Biochemist: A lysine stands out on a helix near the C-terminus of our target, a VOC family protein from Streptomyces.

The target sequence is: MVAGMPAIPAFPDGQLQQLGYVVENLDDAVQKFKETLGVPSFYIWRDLAAGMTEKTYRGDEADFQFSCAFGYSGDIMVELIQHDSGESIFKDWLNERGPGLHHVCFLMPDGGHFTDAVQAMADRGHPVAMSGRAGDARFSYADTVDLFGVYTELAYGPPEFLAAFDKIKSGDS

The starting minibinder, 66 residues long, is: SREELLDTFIDLVVELHGLKNILFFLEEKEEAGEATEEDKELKKEVEAAIGIVEEQAEVVSKMLDQ

Folding the sequences together gives this model.
Amino acid sequence: MVAGMPAIPAFPDGQLQQLGYVVENLDDAVQKFKETLGVPSFYIWRDLAAGMTEKTYRGDEADFQFSCAFGYSGDIMVELIQHDSGESIFKDWLNERGPGLHHVCFLMPDGGHFTDAVQAMADRGHPVAMSGRAGDARFSYADTVDLFGVYTELAYGPPEFLAAFDKIKSGDS
Amino acid sequence: SREELLDTFIDLVVELHGLKNILFFLEEKEEAGEATEEDKELKKEVEAAIGIVEEQAEVVSKMLDQ
């Protein structure tokens, strides 16, 4: 037991923020979630990683590309991820396990809490498996697969980033 | 249409992210004492562009909320 480790900041009301799935084909997966689980709609954001910087994969500089679809089941975001190119933990997952639930995401309240949480997870034996930056937004995947069966994503987003997802959420039907 | 407004809003957020990436790079150079006079002028231009894009995004955001 590691004494004195800081708590990982949770969603503002103490709930997880997102379930992330890796899929083979984004359009097919969107239809399957809508038809099978009744997720009302998704916003498709192709080439989302094209504008990202400081991309890392298992400690090395990387140039992964991927596309996403974002939808909501109530207050929980459902993120569908299609790996497009390069090295990524999404590609690894698809090759080793097939499509499916890949991670849960916790949204940090600011950049300082994000940095502290990333370090705290690494100190607990869960190093960064993949990370990137988009403007002021940051994400980092801590490798918790042996412990929880999925990755733990830590993310930080400035107001415009959060507003984009609020508009996507408000647009579901 | 709401779909068109949402696409516009996301495009503005993407543009904002790109500008903020440039600003971050320029700020790191400045902190390291490596910023040129050209870098300092570019920083001012980027900061101004960010302000304009933020204003445009706010307008579109309000339209989406109606």

Structural biologist: Every structure and binding outcome we discuss is a computational prediction, with no assay behind it. Each variant is compared with the reference, the best design so far. Initially that is the starting binder, which has no reliable placement on the target.

Biochemist: Do Ile10Val in binder helix 1 and Asp65Leu in helix 2 together weaken or strengthen binding?

Structural biologist: They are predicted to weaken it. One substitution trims a hydrophobic side chain and the other removes a charge, but neither design docks convincingly, and I can't separate their effects.

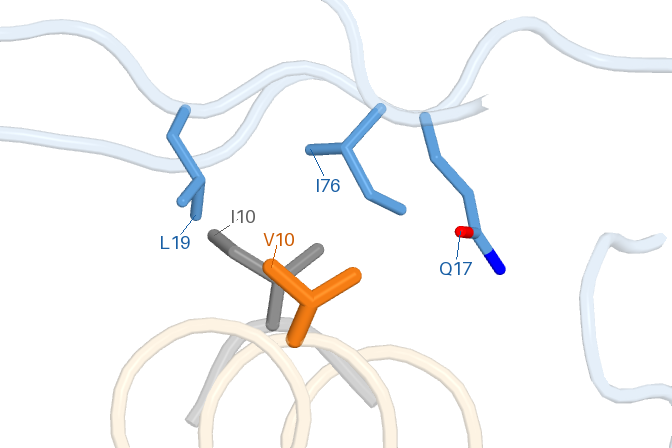
Ile10Val near target Gln17, Leu19 and Ile76, with the old binder overlaid on the new pose; the old side chain is gray, the new orange and target residues blue. Here and below, any dashes link polar atoms that lie close in one sampled model; a bond that most other predictions lack is treated as absent in the text.

Biochemist: What does Phe24Tyr, in helix 1, do to complex formation?

Structural biologist: It is predicted to leave it about unchanged. The ring gains a hydroxyl, the placement remains uncertain, and the reference stays.

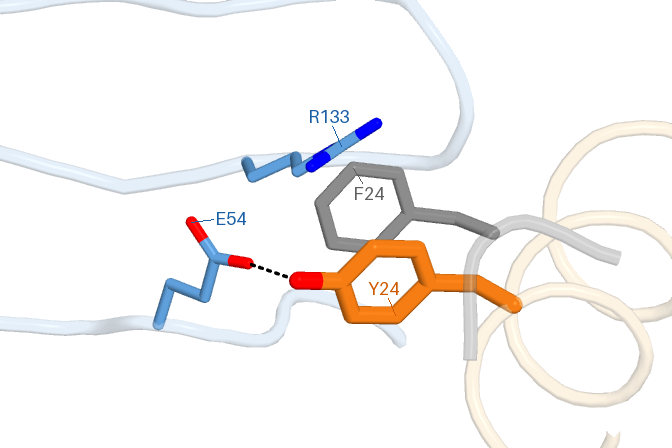
Phe24Tyr with target Glu54 and Arg133.

Biochemist: Is binding preserved, improved or reduced following Ile10Leu?

Structural biologist: Reduced, in the prediction. Leucine is isoleucine's size but branches differently, so shape may matter here, though there are no trustworthy contacts to confirm that.

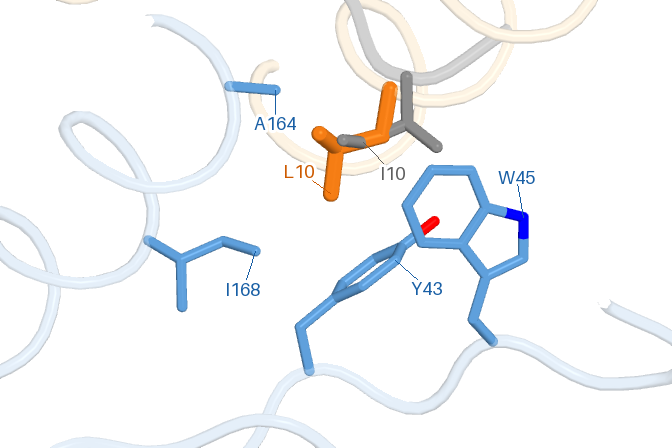
Ile10Leu with target Tyr43, Trp45, Ala164 and Ile168.

Biochemist: Tell me whether Leu6Met, in helix 1, leaves binding better or worse.

Structural biologist: Neither; predicted binding looks about equal. Methionine is more flexible but still hydrophobic, and the pose stays unresolved. Leu6 remains.

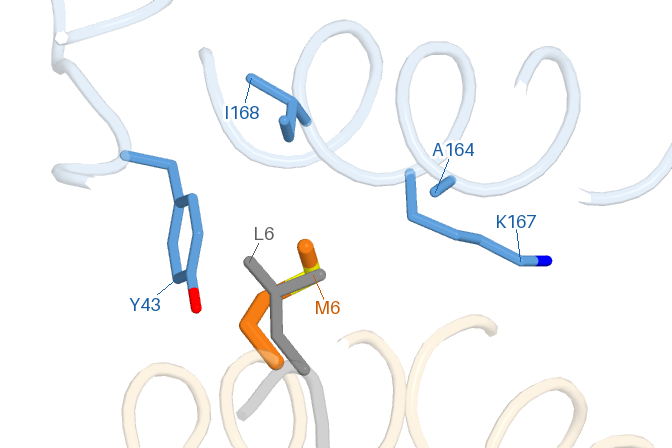
Leu6Met with target Tyr43, Ala164, Lys167 and Ile168.

Biochemist: Does Asp65Pro undermine the reference?

Structural biologist: Yes, computed binding is worse. Proline removes a charge and could disturb the end of helix 2, but I have no dependable interface to check that against.

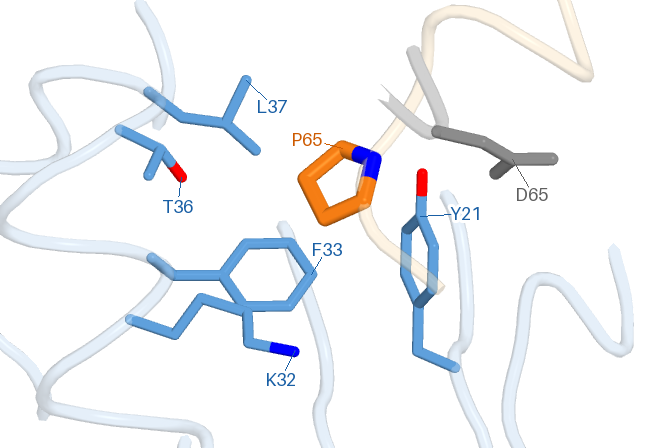
Asp65Pro near target Tyr21, Lys32 and Phe33, with the old binder overlaid on the new pose.

Biochemist: Does Val13Arg, in helix 1, weaken or strengthen binding?

Structural biologist: It weakens modelled binding. A compact hydrophobic residue becomes long and positively charged; with neither design placed securely, the cause stays open.

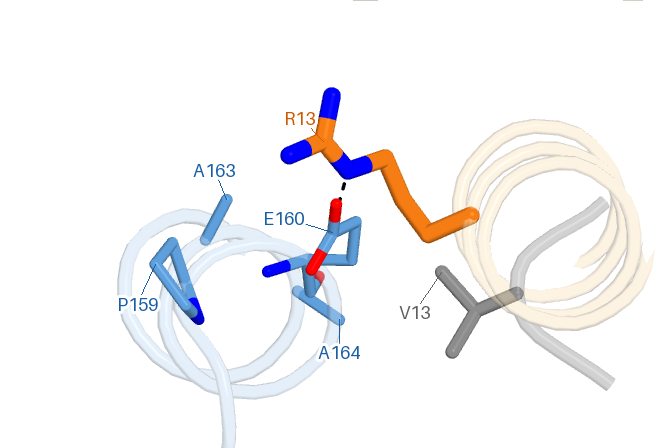
Val13Arg with target Pro159, Glu160, Ala163 and Ala164.

Biochemist: Predict the effect of Val14Phe with Ser61Glu on complex formation.

Structural biologist: It is expected to be roughly unaffected. This variant does adopt a defined pose: Phe14 in helix 1 rests against target Trp45, and Glu61 in helix 2 forms a salt bridge with target Lys167. Both pairings are chemically sensible, yet they bring no clear gain, and neither substitution is kept.

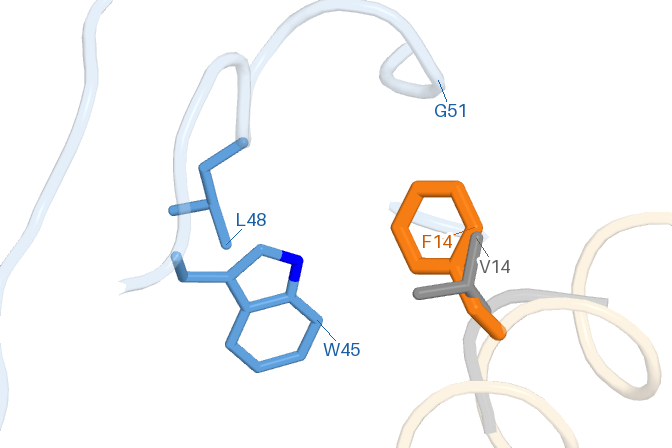
Val14Phe with target Trp45, Leu48 and Gly51.

Biochemist: Is binding preserved, improved or reduced with Lys20Gln, in helix 1, plus Asp65Ala?

Structural biologist: It is predicted to be reduced. Each helix loses a charge, but without a credible pose I can't say which loss matters.

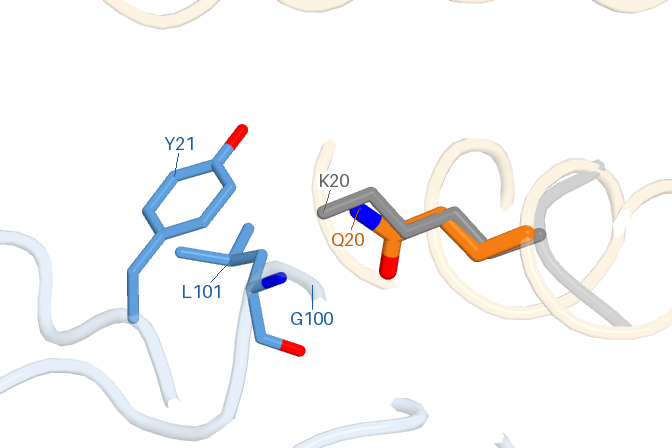
Lys20Gln near target Tyr21, Gly100 and Leu101, with the old binder overlaid on the new pose.

Biochemist: Does Ser61Trp leave binding better or worse than the reference?

Structural biologist: Worse, by prediction. A bulky ring replaces a small polar side chain, and no reliable contacts explain the decline. The starting design is still the reference.

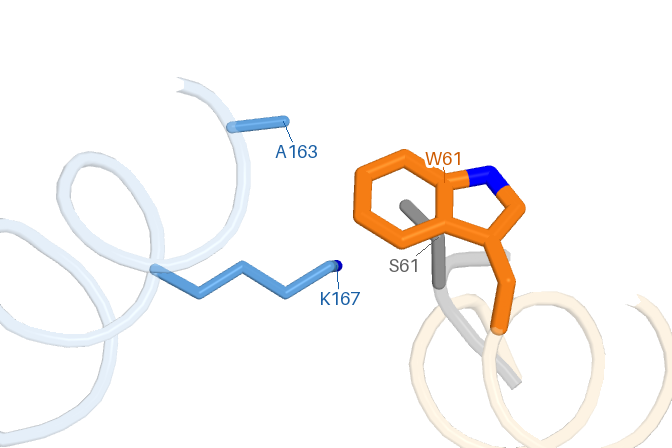
Ser61Trp with target Ala163 and Lys167.

Biochemist: Does Arg2Tyr, at the start of helix 1, undermine what the reference offers?

Structural biologist: No, it builds on it, with better predicted binding. Where Arg2 had no assignable partners, Tyr2 hydrogen-bonds to the backbone of target Lys167 and lies against target Ser170 and Gly171. Those small residues plausibly let a ring approach the backbone and anchor this end of the binder. This variant becomes the reference.

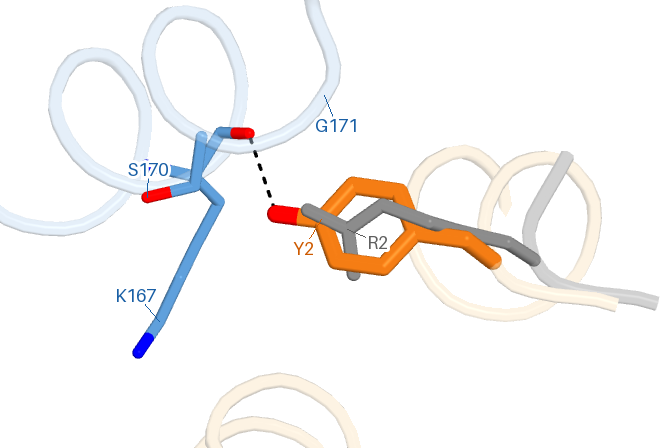
Arg2Tyr with target Lys167, Ser170 and Gly171.

Biochemist: Does Val13Ile weaken or strengthen binding?

Structural biologist: Neither; the prediction is steady. Both side chains lean on target Glu160, so the extra carbon seems to add little. Val13 stays.

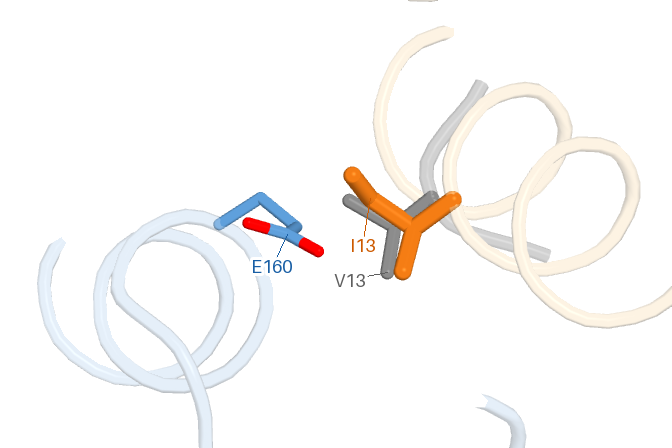
Val13Ile with target Glu160.

Biochemist: How do Phe9Ser, in helix 1, and Asp65Glu together affect complex formation?

Structural biologist: It is predicted to be strongly disfavoured. In the reference, Phe9 covers target Ala163, Ala164 and Lys167, while Asp65 forms a salt bridge with that lysine. The variant loses its defined pose. Since glutamate keeps the charge, I suspect the missing ring, but the paired substitutions leave that unproven.

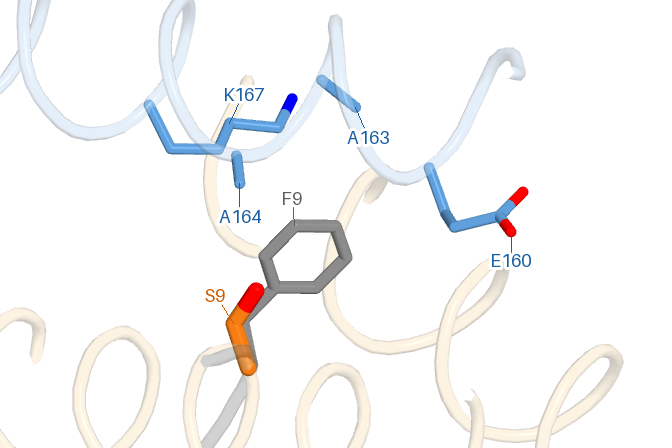
Phe9Ser overlaid on the earlier design's pose, with target Glu160, Ala163, Ala164 and Lys167.

Biochemist: Is binding preserved, improved or reduced following Phe24Arg and, in helix 2, Leu64Met?

Structural biologist: Improved, as modelled. Arg24 keeps the phenylalanine's contact with target Arg133 and adds a hydrogen bond to the backbone of target Gly135, although it brings two positive charges close. Met64 touches target Lys167 as leucine did, while binder Asp65 loses its salt bridge there. The new hydrogen bond may outweigh those costs, but neither substitution can take the credit alone. Both enter the reference.

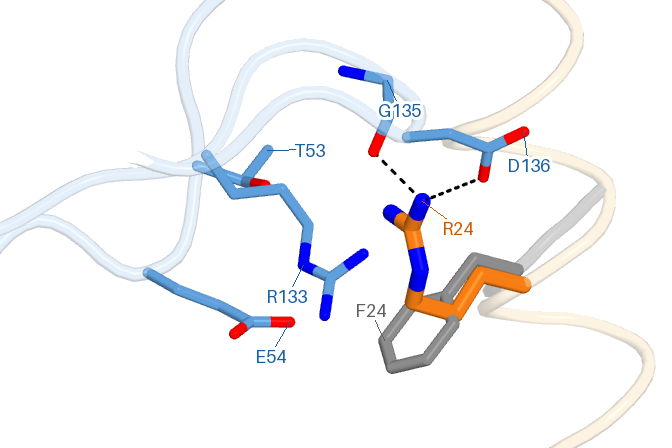
Phe24Arg with target Glu54, Arg133 and Gly135.

Biochemist: Tell me whether His17Ile, in helix 1, leaves binding better or worse.

Structural biologist: Better, in the prediction. Histidine touches target Ala134 and Gly135, whereas isoleucine touches only Ala134. Elsewhere, binder Ile10 gains contact with target Ala164, and binder Glu54 comes near the similarly charged target Glu160. My inference is that a nonpolar side chain suits the methyl group of Ala134. Ile17 is carried forward.

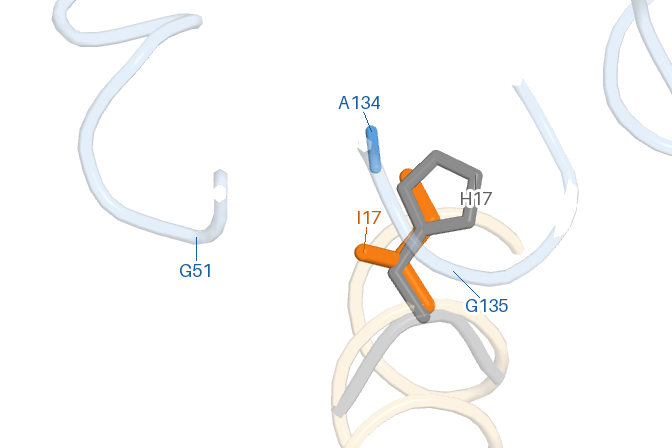
His17Ile with target Gly51, Ala134 and Gly135.

Biochemist: Does Leu6Glu undermine what the reference does well?

Structural biologist: Yes, predicted binding is far worse. Leu6 nestles among target Tyr43, Lys167 and Ile168; glutamate retains only Tyr43. Binder Asn21 also loses contact with target Thr53, and the return of binder Asp65's salt bridge to Lys167 doesn't compensate. A carboxylate is probably costly to bury in this hydrophobic patch, which fits the earlier tolerance of methionine. Leu6 stays.

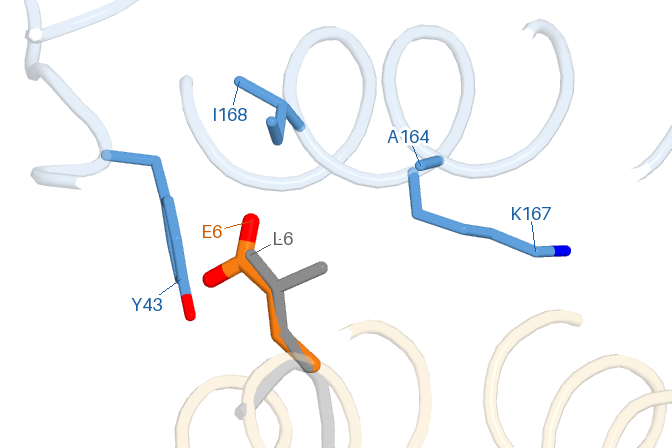
Leu6Glu with target Tyr43, Ala164, Lys167 and Ile168.

Biochemist: Does Ile17Ala weaken or strengthen binding?

Structural biologist: It strengthens computed binding. Alanine still meets target Ala134. Binder Ile10 trades target Ala164 for Ile168, binder Val13 gains target Phe161, and binder Glu54 no longer sits close to target Glu160. Across histidine, isoleucine and alanine, the position seems to prefer something both nonpolar and small, perhaps letting the helix settle more comfortably. Ala17 joins the reference.

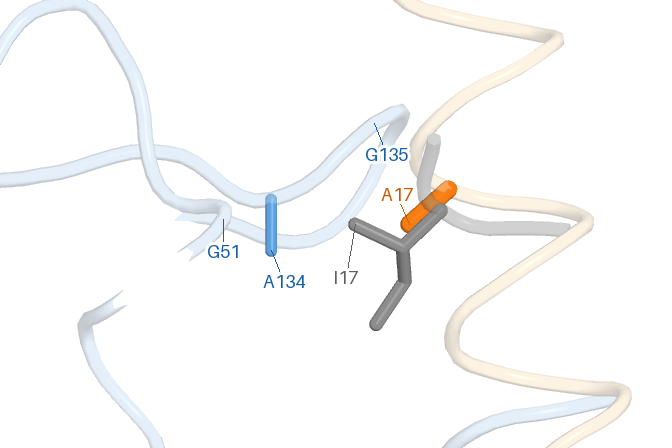
Ile17Ala with target Gly51, Ala134 and Gly135.

Biochemist: Predict the outcome of Glu38Ala, in helix 2, on complex formation.

Structural biologist: It is predicted to be essentially unaffected. Neither side chain makes lasting contact with the target, which probably explains the indifference. Glu38 is retained.

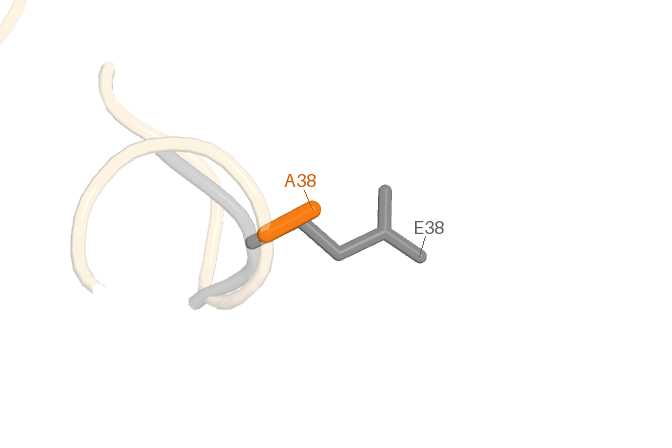
Glu38Ala, with no target residue close enough to draw.

Biochemist: Which design comes out best overall?

Structural biologist: The one carrying Arg2Tyr, His17Ala, Phe24Arg and Leu64Met. It is predicted to bind far better than the start, with a confidently modelled interface.

Its sequence is: SYEELLDTFIDLVVELAGLKNILRFLEEKEEAGEATEEDKELKKEVEAAIGIVEEQAEVVSKMMDQ

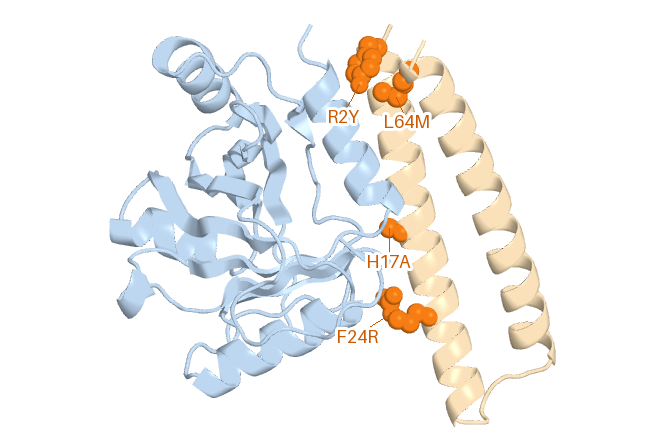
The final complex, with the target pale blue, the binder pale orange and side chains that differ from the start as orange spheres.

Biochemist: So what does this target want from a binder?

Structural biologist: The predictions favour a hydrophobic face on helix 1. Binder Leu6, Ile10 and Val14 cover the patch formed by target Tyr43, Trp45 and Ile168, while binder Phe9, Val13 and Leu16 follow the target helix from Glu160 to Lys167. They also favour a tyrosine at binder position 2 that reaches the target backbone, and a small nonpolar residue at 17.

Polar contacts complete the modelled interface. Binder Asp7 hydrogen-bonds to target Tyr43, and binder Lys20 forms salt bridges with target Asp136 and Glu160. Binder Asn21 and Arg24 hydrogen-bond to the backbone of target Gly135, with Arg24 also pairing with target Glu54. From helix 2, Ser61 hydrogen-bonds to target Lys167 and Met64 lies against it.

The predictions argue against glutamate at binder position 6 and, less certainly, losing the ring at 9. Leucine at 10, arginine at 13, tryptophan at 61 and proline at 65 also look best avoided, although that evidence comes from designs with no settled pose.